# An antibody Fv against a PqqD family chaperone

The target is a lasso peptide biosynthesis chaperone of the PqqD family.

Target sequence: MLKPSPHVVLTKSQDAAVLLDKRSGSYYRLNPLAVAVYEGLAAGTSQEAVVEELQARFPDARERIEGDVARLIASLRSARLLADA

Starting Fv (numbered sequentially along each chain, with its residues marked VH or VL): VH: EVQLQESGPSLVKPSQTLSLTCSVTGDDITFGLWSWIRKFPGNKLEYMGYIDPEEDTYYHPSLKSRISITRDTSKNQHYLQLSSVTTEDTATYYCANGQLEYWGEGTLVTVSA VL: DIVLTQSPATLSVTPGDSVSLSCRASQSDDDLFHWYQQKSHESPRLLIKYITESLSGIPSRFSGSGSGTDFTLSINSVETEDFGMYFCQQRYENSVTFGGGTKLEIK

Co-folded model of the target and the binder:
């Protein structure tokens, strides 16, 4: 189970969102789809369930979504913005 | 690619204020942390502090009474001011991003009468 | 405050030797520990982040290891371009601390 690292703050603005961890100095800009993924994981939803929900909401992108989510998660883990529970 | 460049005077007299500019390209300084570091003669590195997206700052405790870090997001620049300098402030000054992954070229500042 | 103690202060080697640089932290913390290289007339270069993670473009002869308070940078078969200063760095709470450095020089 993935969760946000302990000191990560999500800040949303009109057309962007940013994760920041002041302890590590890491930050990452999120597009709206990435915000949905992050918030689902932060609420305790599994990666698989997040993918399934997005596939249902965006059927035209169904084949891309699993890969896009996996790449986002890999990037956030590398930046120490997500961790294993 | 993120690039940083320091600019400012190379010689400052004791008791004056040292003022340096960091110009950033390849990233938007509105987001993230933006840092200053200095390297003394003898190869000692000292982290001086950062400015955050809310323009709050963190400073090394030994510098807190003399240091100011500010920014101008319209110019994509952040700034260091260090007041009441002495010869012990002679160092190469670097700016860097929050992760300390991207550093400027550094600028040598000599404090001498 | 965290104190980072690097040893040795100077390491004199012949190209081709394999070496280990030590950094010891006064307190144990999470993995916010990194290694930098600084050659003459250059800015510090991040080599290894989070104890073990090499940056893109860093030669595979560089590796990091350690846990708790004891950390090591290993260079397998030193090349002439590797001579210079090496610094460890740790983040703890709001502070950022650098070690005193190890100078890697030709014997």
């Amino acid at each position: 189970m993935l969760k946000p690292s302990p000191h990560v703050v999500l800040t949303k603005s009109q057309d962007a969102a940013v994760l920041l961890d002041k302890r590590s100095g890491s930050y990452y800009r999120l597009n709206p789809l990435a915000v949905a993924v992050y918030e689902g994981l932060a609420a305790g939803t599994s990666q698989e369930a997040v993918v399934e929900e997005l596939q249902a909401r965006f059927p035209d992108a169904r084949e891309r979504i699993e890969g896009d989510v996996a790449r986002l998660i890999a990037s956030l883990r590398s930046a120490r913005l997500l961790a294993d529970a | 690619e993120v690039q940083l460049q320091e600019s400012g005077p190379s010689l400052v007299k004791p008791s004056q204020t040292l003022s340096l500019t960091c110009s950033v390209t390849g990233d938007d300084i509105t987001f993230g942390l933006w840092s200053w570091i200095r390297k003394f003669p003898g190869n000692k590195l000292e982290y001086m502090g950062y400015i955050d997206p809310e323009e709050d700052t963190y400073y090394h405790p030994s510098l807190k009474s003399r240091i100011s870090i500010t920014r101008d997001t319209s110019k994509n620049q952040h700034y260091l001011q260090l007041s009441s300098v002495t010869t012990e402030d002679t160092a190469t000054y670097y700016c860097a991003n929050g992760q300390l992954e991207y550093w400027g070229e550094g600028t040598l500042v000599t404090v001498s009468a | 405050d965290i104190v980072l103690t690097q040893s040795p202060a100077t390491l004199s080697v012949t190209p081709g030797d394999s070496v280990s640089l030590s950094c010891r932290a006064s307190q144990s913390d999470d993995d916010l520990f990194h290694w930098y290289q600084q050659k003459s007339h250059e800015s510090p270069r991040l080599l290894i982040k989070y104890i073990t993670e090499s940056l893109s473009g860093i030669p595979s002869r560089f590796s990091g290891s350690g846990s708790g308070t004891d950390f090591t940078l290993s260079i397998n078969s030193v090349e002439t371009e590797d001579f210079g200063m090496y610094f460890c760095q740790q983040r703890y709470e709001n502070s950022v601390t650098f070690g005193g450095g190890t100078k890697l020089e030709i014997k």

All structures and binding changes here are computed predictions, not laboratory measurements.

## The K22–S26 segment and its neighbors

The first variant is VH D52F/VL R91G. In CDR-H2, VH D52 forms a salt bridge with target K22, while VL R91 in CDR-L3 hydrogen-bonds to the backbone of target R23 and rests against S24. Checked in silico, the pair looks like a major downgrade, so the starting design remains the incumbent. Neither new residue can be placed reliably. Losing the charge partner of K22 may contribute, but the two replacements cannot be separated.

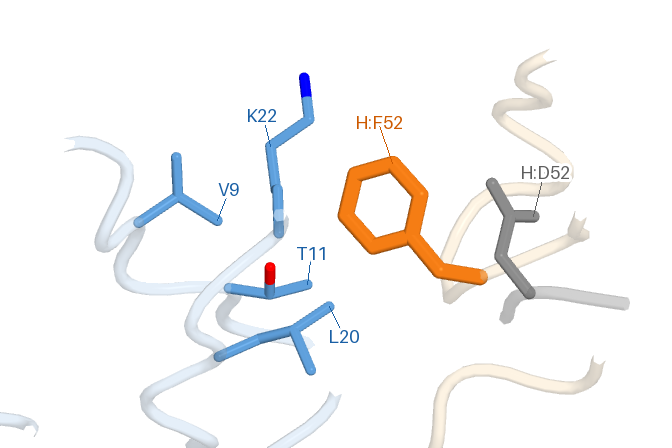
VH D52F near target V9, T11, L20 and K22, with the old side chain gray, the new one orange and target residues blue. In every panel, a dashed line is a polar contact in that particular model; a bond that most other predictions lack is treated as absent in the text.

VH G98A alters a CDR-H3 glycine that grazes target S24 and G25. The computed call on binding is strongly unfavorable. The alanine presses against G25, and VL Y50 loses its hydrogen bond to target S26. Even a methyl group may crowd this close approach, or the loop may need a backbone shape that glycine adopts more easily.

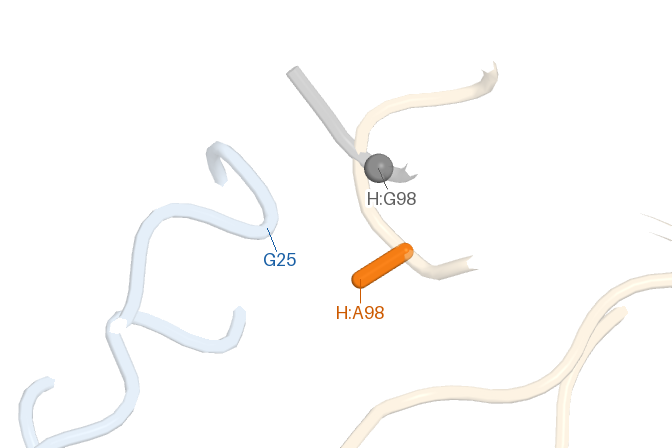
VH G98A beside target G25.

VL D30Y/Y50D replaces a CDR-L1 aspartate paired with target R23 and a CDR-L2 tyrosine that hydrogen-bonds to S26 and lies against R80. Per the model, binding moves downward. Neither new residue keeps a steady contact, and the salt bridges from VL D31 and VL E53 to R80 disappear. VH gains contacts with target T11, G25 and S26, suggesting a shifted pose that does not repay the loss around R80.

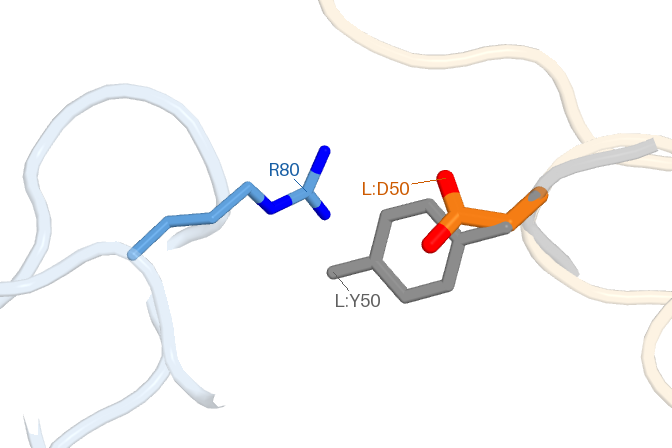
VL Y50D near target R80, with the old binder superposed on the new pose.

VH L33F/VL R91Y puts aromatic rings in place of the CDR-H1 leucine that meets target L20 and K22 and the arginine bonded to the R23 backbone. In their presence, predicted binding appears greatly diminished. The phenylalanine adds contact with G25, while the tyrosine keeps S24 but lacks the backbone bond. VL L32 also leaves S24, and VL Y50 loses its bond to S26. The rings may be too bulky for this stretch.

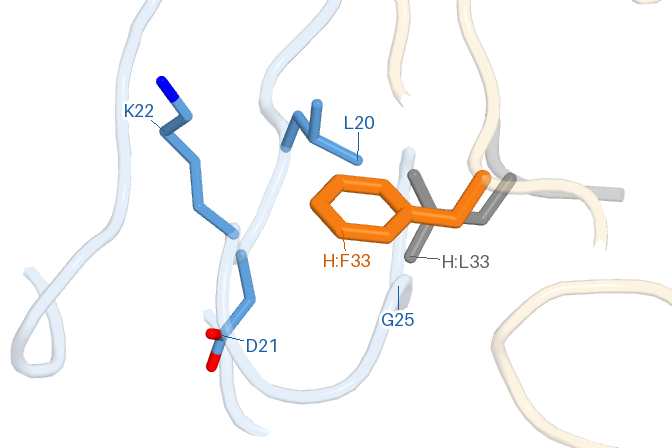
VH L33F among target L20, D21, K22 and G25.

VH D28A/Y50F changes two peripheral residues, which brush target R29 and K22, respectively. Versus the incumbent, this variant is predicted to be the weaker binder. Both light contacts persist, VH E54 gains a salt bridge to K22, VH L33 reaches G25, and VL Y50 releases S26. These mixed changes do not explain the decline.

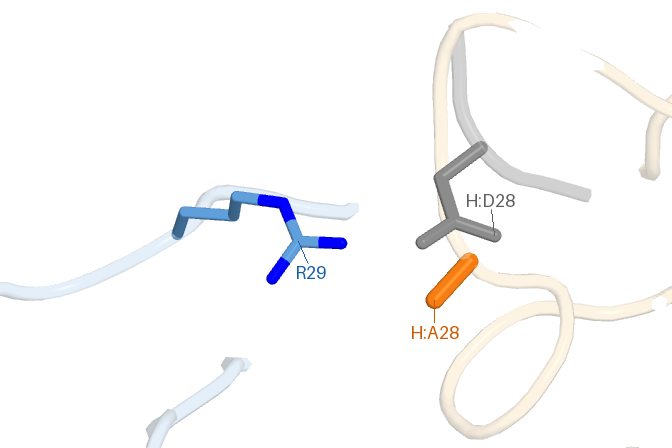
VH D28A near target R29.

VH L33F/Y50T again replaces the leucine against target L20 and K22, along with the tyrosine at the edge of K22. In silico, it looks like a severe downgrade. The threonine makes no lasting contact, although the phenylalanine extends to G25 and Y27, and VH E54 and VH D56 both pair with K22. Added contacts evidently need not mean a better fit. Both variants containing VH L33F fare badly, which casts suspicion on the ring without isolating it.

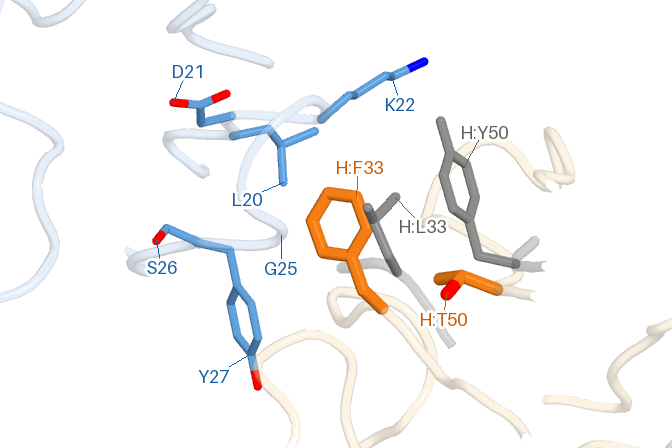
VH L33F/Y50T with target L20, D21, K22, G25, S26 and Y27.

## The strand surface and adjoining loop

VH F31L/G32Y changes adjacent CDR-H1 residues: the phenylalanine contacts target V18 and R29, and the glycine skims L20 and Y27. The predicted effect on binding is favorable, and this variant becomes the incumbent. The leucine lies along T11, K12, S13 and V18, with a backbone hydrogen bond to T11, while the tyrosine covers V18 and Y27. VH P53 also reaches T11 and VH E54 pairs with K22. Broader coverage of the strands probably outweighs the lost hydrogen bonds from VH D27 to Y27 and VL Y50 to S26.

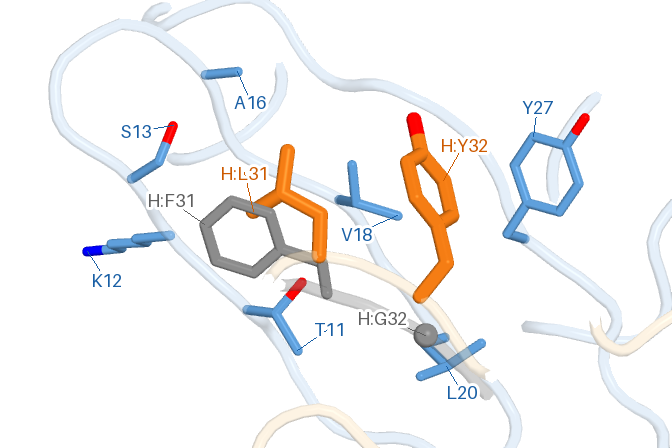
VH F31L/G32Y against target T11, K12, S13, A16, V18, L20 and Y27, with the old binder superposed on the new pose.

VH D27T/VL L32F replaces a CDR-H1 aspartate that forms a salt bridge with target R29 and a CDR-L1 leucine against R23 and S24. Modelled binding moves down, and the incumbent stays. The threonine only grazes R29, and the phenylalanine meets the same residues as the leucine. The variant may suffer from giving up a polar interaction with no substitute, or from the larger ring.

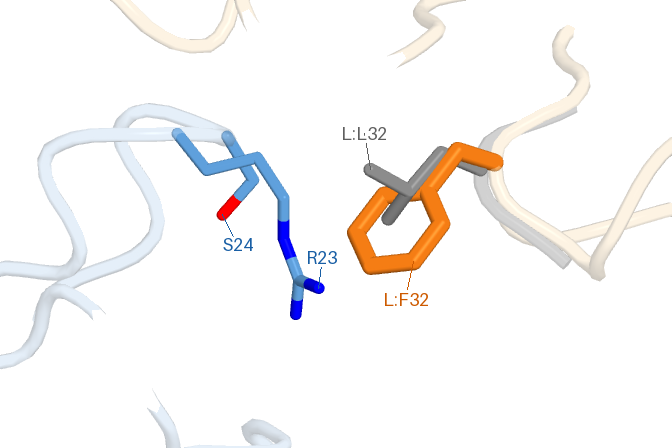
VL L32F beside target R23 and S24.

VH Q99S/VL N94R involves a CDR-H3 glutamine lying on target G25 and S26 and a CDR-L3 asparagine with no stable target contact. With these replacements, predicted binding appears enhanced, and both are carried forward. The serine lightly touches S24 through Y27, and the arginine lies against R23 despite their like charges. A smaller side chain may ease the approach of CDR-H3, but the contacts do not clearly explain the gain.

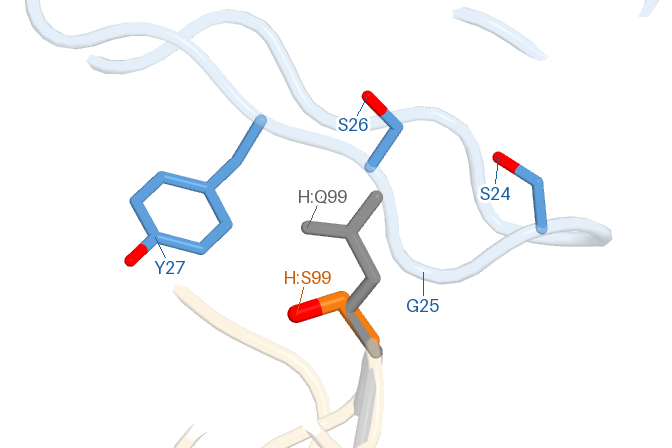
VH Q99S alongside target S24, G25, S26 and Y27.

VH D28S/N97R changes residues in marginal contact with target S13 and Y27, respectively. Against the incumbent, the model makes it the weaker binder. The serine has no settled contact, while the arginine lies against Y27 and hydrogen-bonds to it. VH E101 also bonds to Y27, and VH S99 to the S24 and S26 backbone, but VH L33 loses L20. The new polar contacts may not compensate for that hydrophobic one.

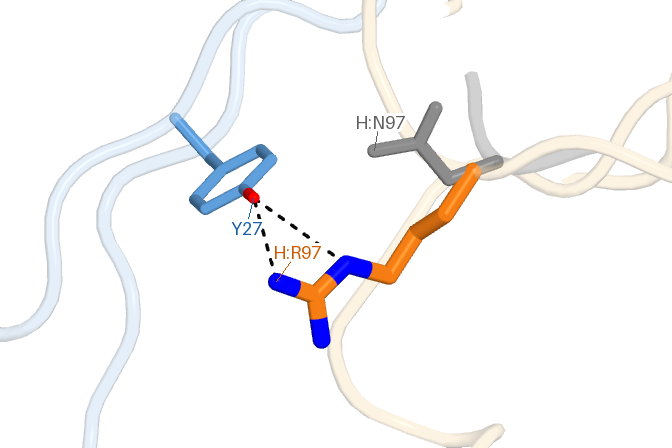
VH N97R beside target Y27.

## CDR-L3 at R23 and S24

VL R91N/R94S removes two arginines. VL R91 now hydrogen-bonds to the backbone of target R23 and S24, and VL R94 lies against R23. The computational check suggests a wash, so the incumbent is retained. The shorter side chains only brush S24 and R23, and VL L32 loses S24. Either the arginine contacts contribute little, or relief of charge repulsion offsets their loss.

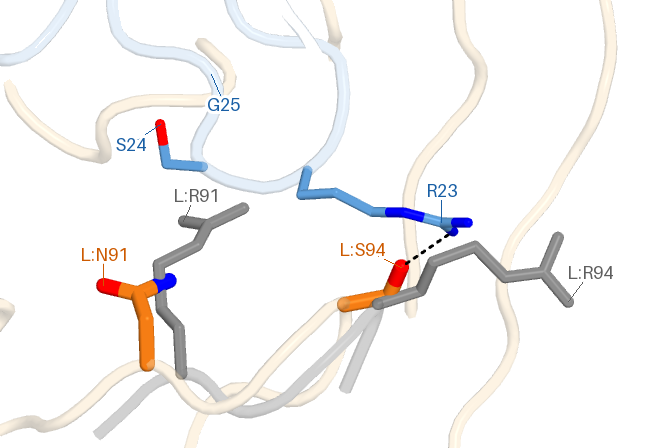
VL R91N/R94S near target R23, S24 and G25.

VL R91D alone reverses the charge of the residue bonded to that backbone. The computed call is neutral, and the incumbent again stands. The aspartate makes only slight contact with target S24, but VH Y50 gains a hydrogen bond to the backbone of K22, and VL Y50 to that of A79. These may compensate; in this background, the arginine seems dispensable.

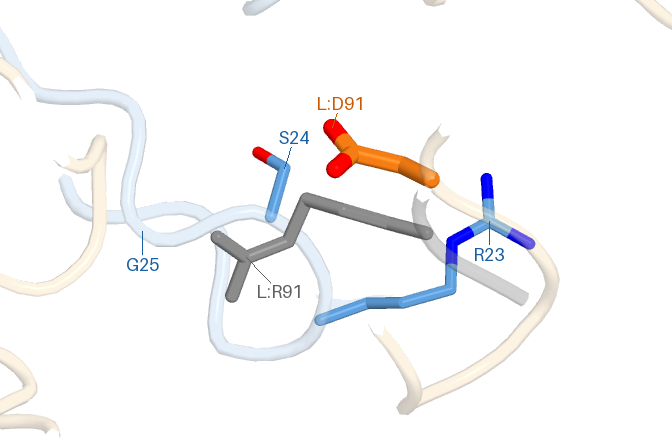
VL R91D near target R23, S24 and G25.

## The basic side chains and the Y27 surface

VH E54Y/VL E53Q removes the CDR-H2 and CDR-L2 glutamates that pair with target K22 and R80, respectively. According to the model, binding falls. The tyrosine settles against T11, and the glutamine scarcely reaches R80. Neutral side chains probably cannot replace the charge pairing, though the cost of each replacement is unknown.

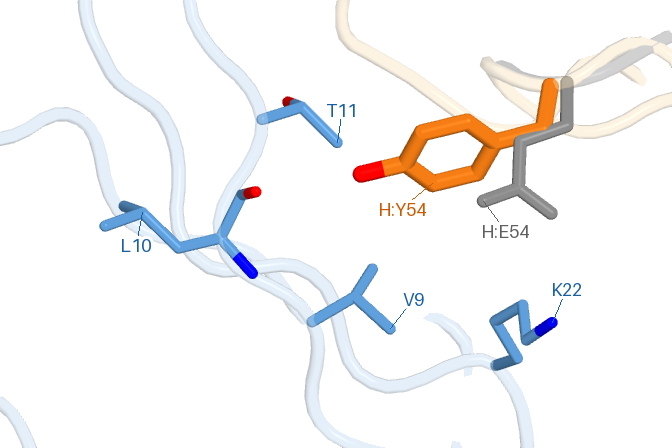
VH E54Y near target V9, L10, T11 and K22.

VH Y32W/VL R94G replaces the tyrosine that covers target V18 and Y27, here also hydrogen-bonding to R29, and the arginine against R23. In their presence, computed binding is sharply diminished. The tryptophan keeps Y27 and bonds to the G25 backbone but leaves V18, while the glycine hardly touches R23. VH L31 loses its backbone bond and its contacts with T11 and K12. The larger ring plausibly pulls CDR-H1 off the strand, although the glycine may share responsibility.

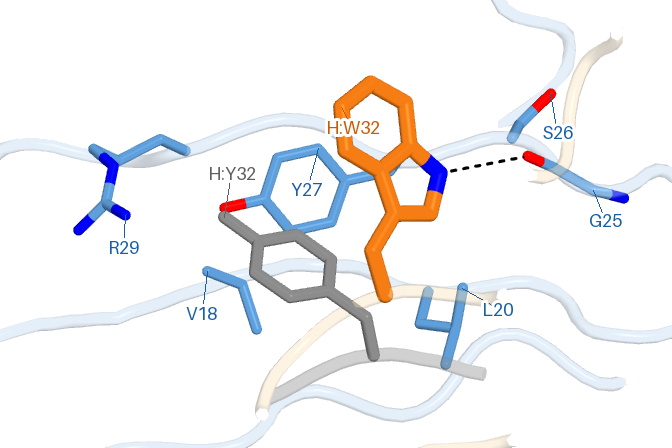
VH Y32W among target V18, L20, G25, S26, Y27 and R29.

VH D27Q replaces the aspartate paired with target R29. Versus the incumbent, this variant is predicted to be the stronger binder, and it takes over. The glutamine exchanges the salt bridge for a hydrogen bond to Y27, while VL L32 and VL R91 loosen their hold on S24. Its longer side chain probably reaches a partner that threonine did not, so this position need not be acidic.

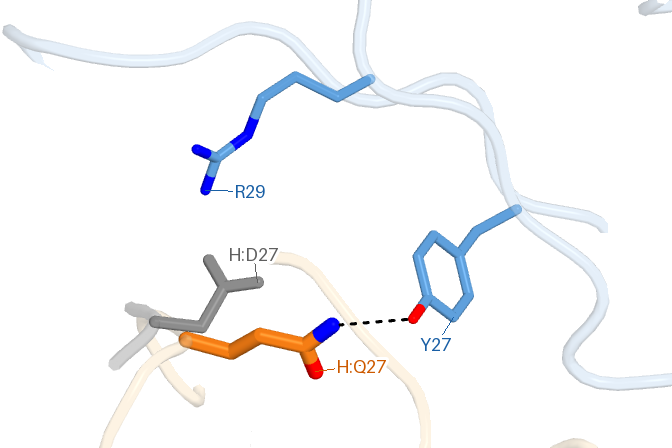
VH D27Q with target Y27 and R29.

## The assembled interface

The best design carries VH D27Q/F31L/G32Y/Q99S and VL N94R. It is predicted to bind far better than the starting Fv, with a confidently modelled interface.

Final sequence: VH: EVQLQESGPSLVKPSQTLSLTCSVTGQDITLYLWSWIRKFPGNKLEYMGYIDPEEDTYYHPSLKSRISITRDTSKNQHYLQLSSVTTEDTATYYCANGSLEYWGEGTLVTVSA VL: DIVLTQSPATLSVTPGDSVSLSCRASQSDDDLFHWYQQKSHESPRLLIKYITESLSGIPSRFSGSGSGTDFTLSINSVETEDFGMYFCQQRYERSVTFGGGTKLEIK

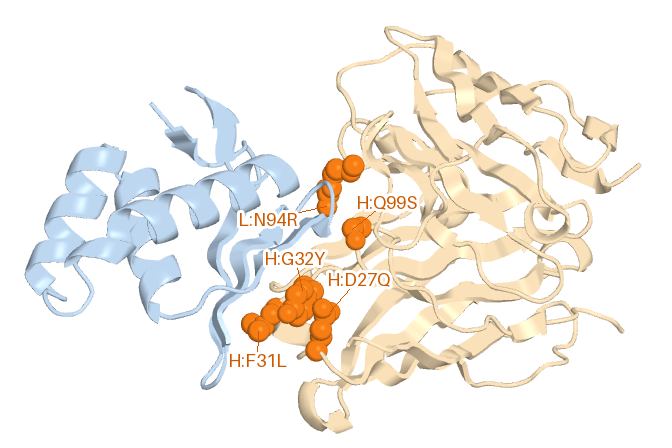
The final complex, with the target pale blue, the binder pale orange and side chains that differ from the start as orange spheres.

The predictions favor close, mostly nonpolar coverage of the target's strands: leucine at VH 31 along T11–S13, tyrosine at VH 32 over V18 and Y27, and leucine at VH 33 against L20. Glutamine at VH 27 supplies a hydrogen bond to Y27. Beside target G25, they favor small residues, glycine at VH 98 and, less certainly, serine at VH 99.

They also favor acidic partners for the flanking basic residues: VH D52 and VH E54 for target K22, and VL D31 and VL E53 for R80, with VL Y50 lying against it. VL 91 tolerates asparagine or aspartate, and VL 94 accepts serine alongside the former. The changes to avoid are any enlargement of VH G98 and, on the evidence of paired replacements, tryptophan at VH 32, phenylalanine at VH 33 and removal of the acids facing K22 and R80.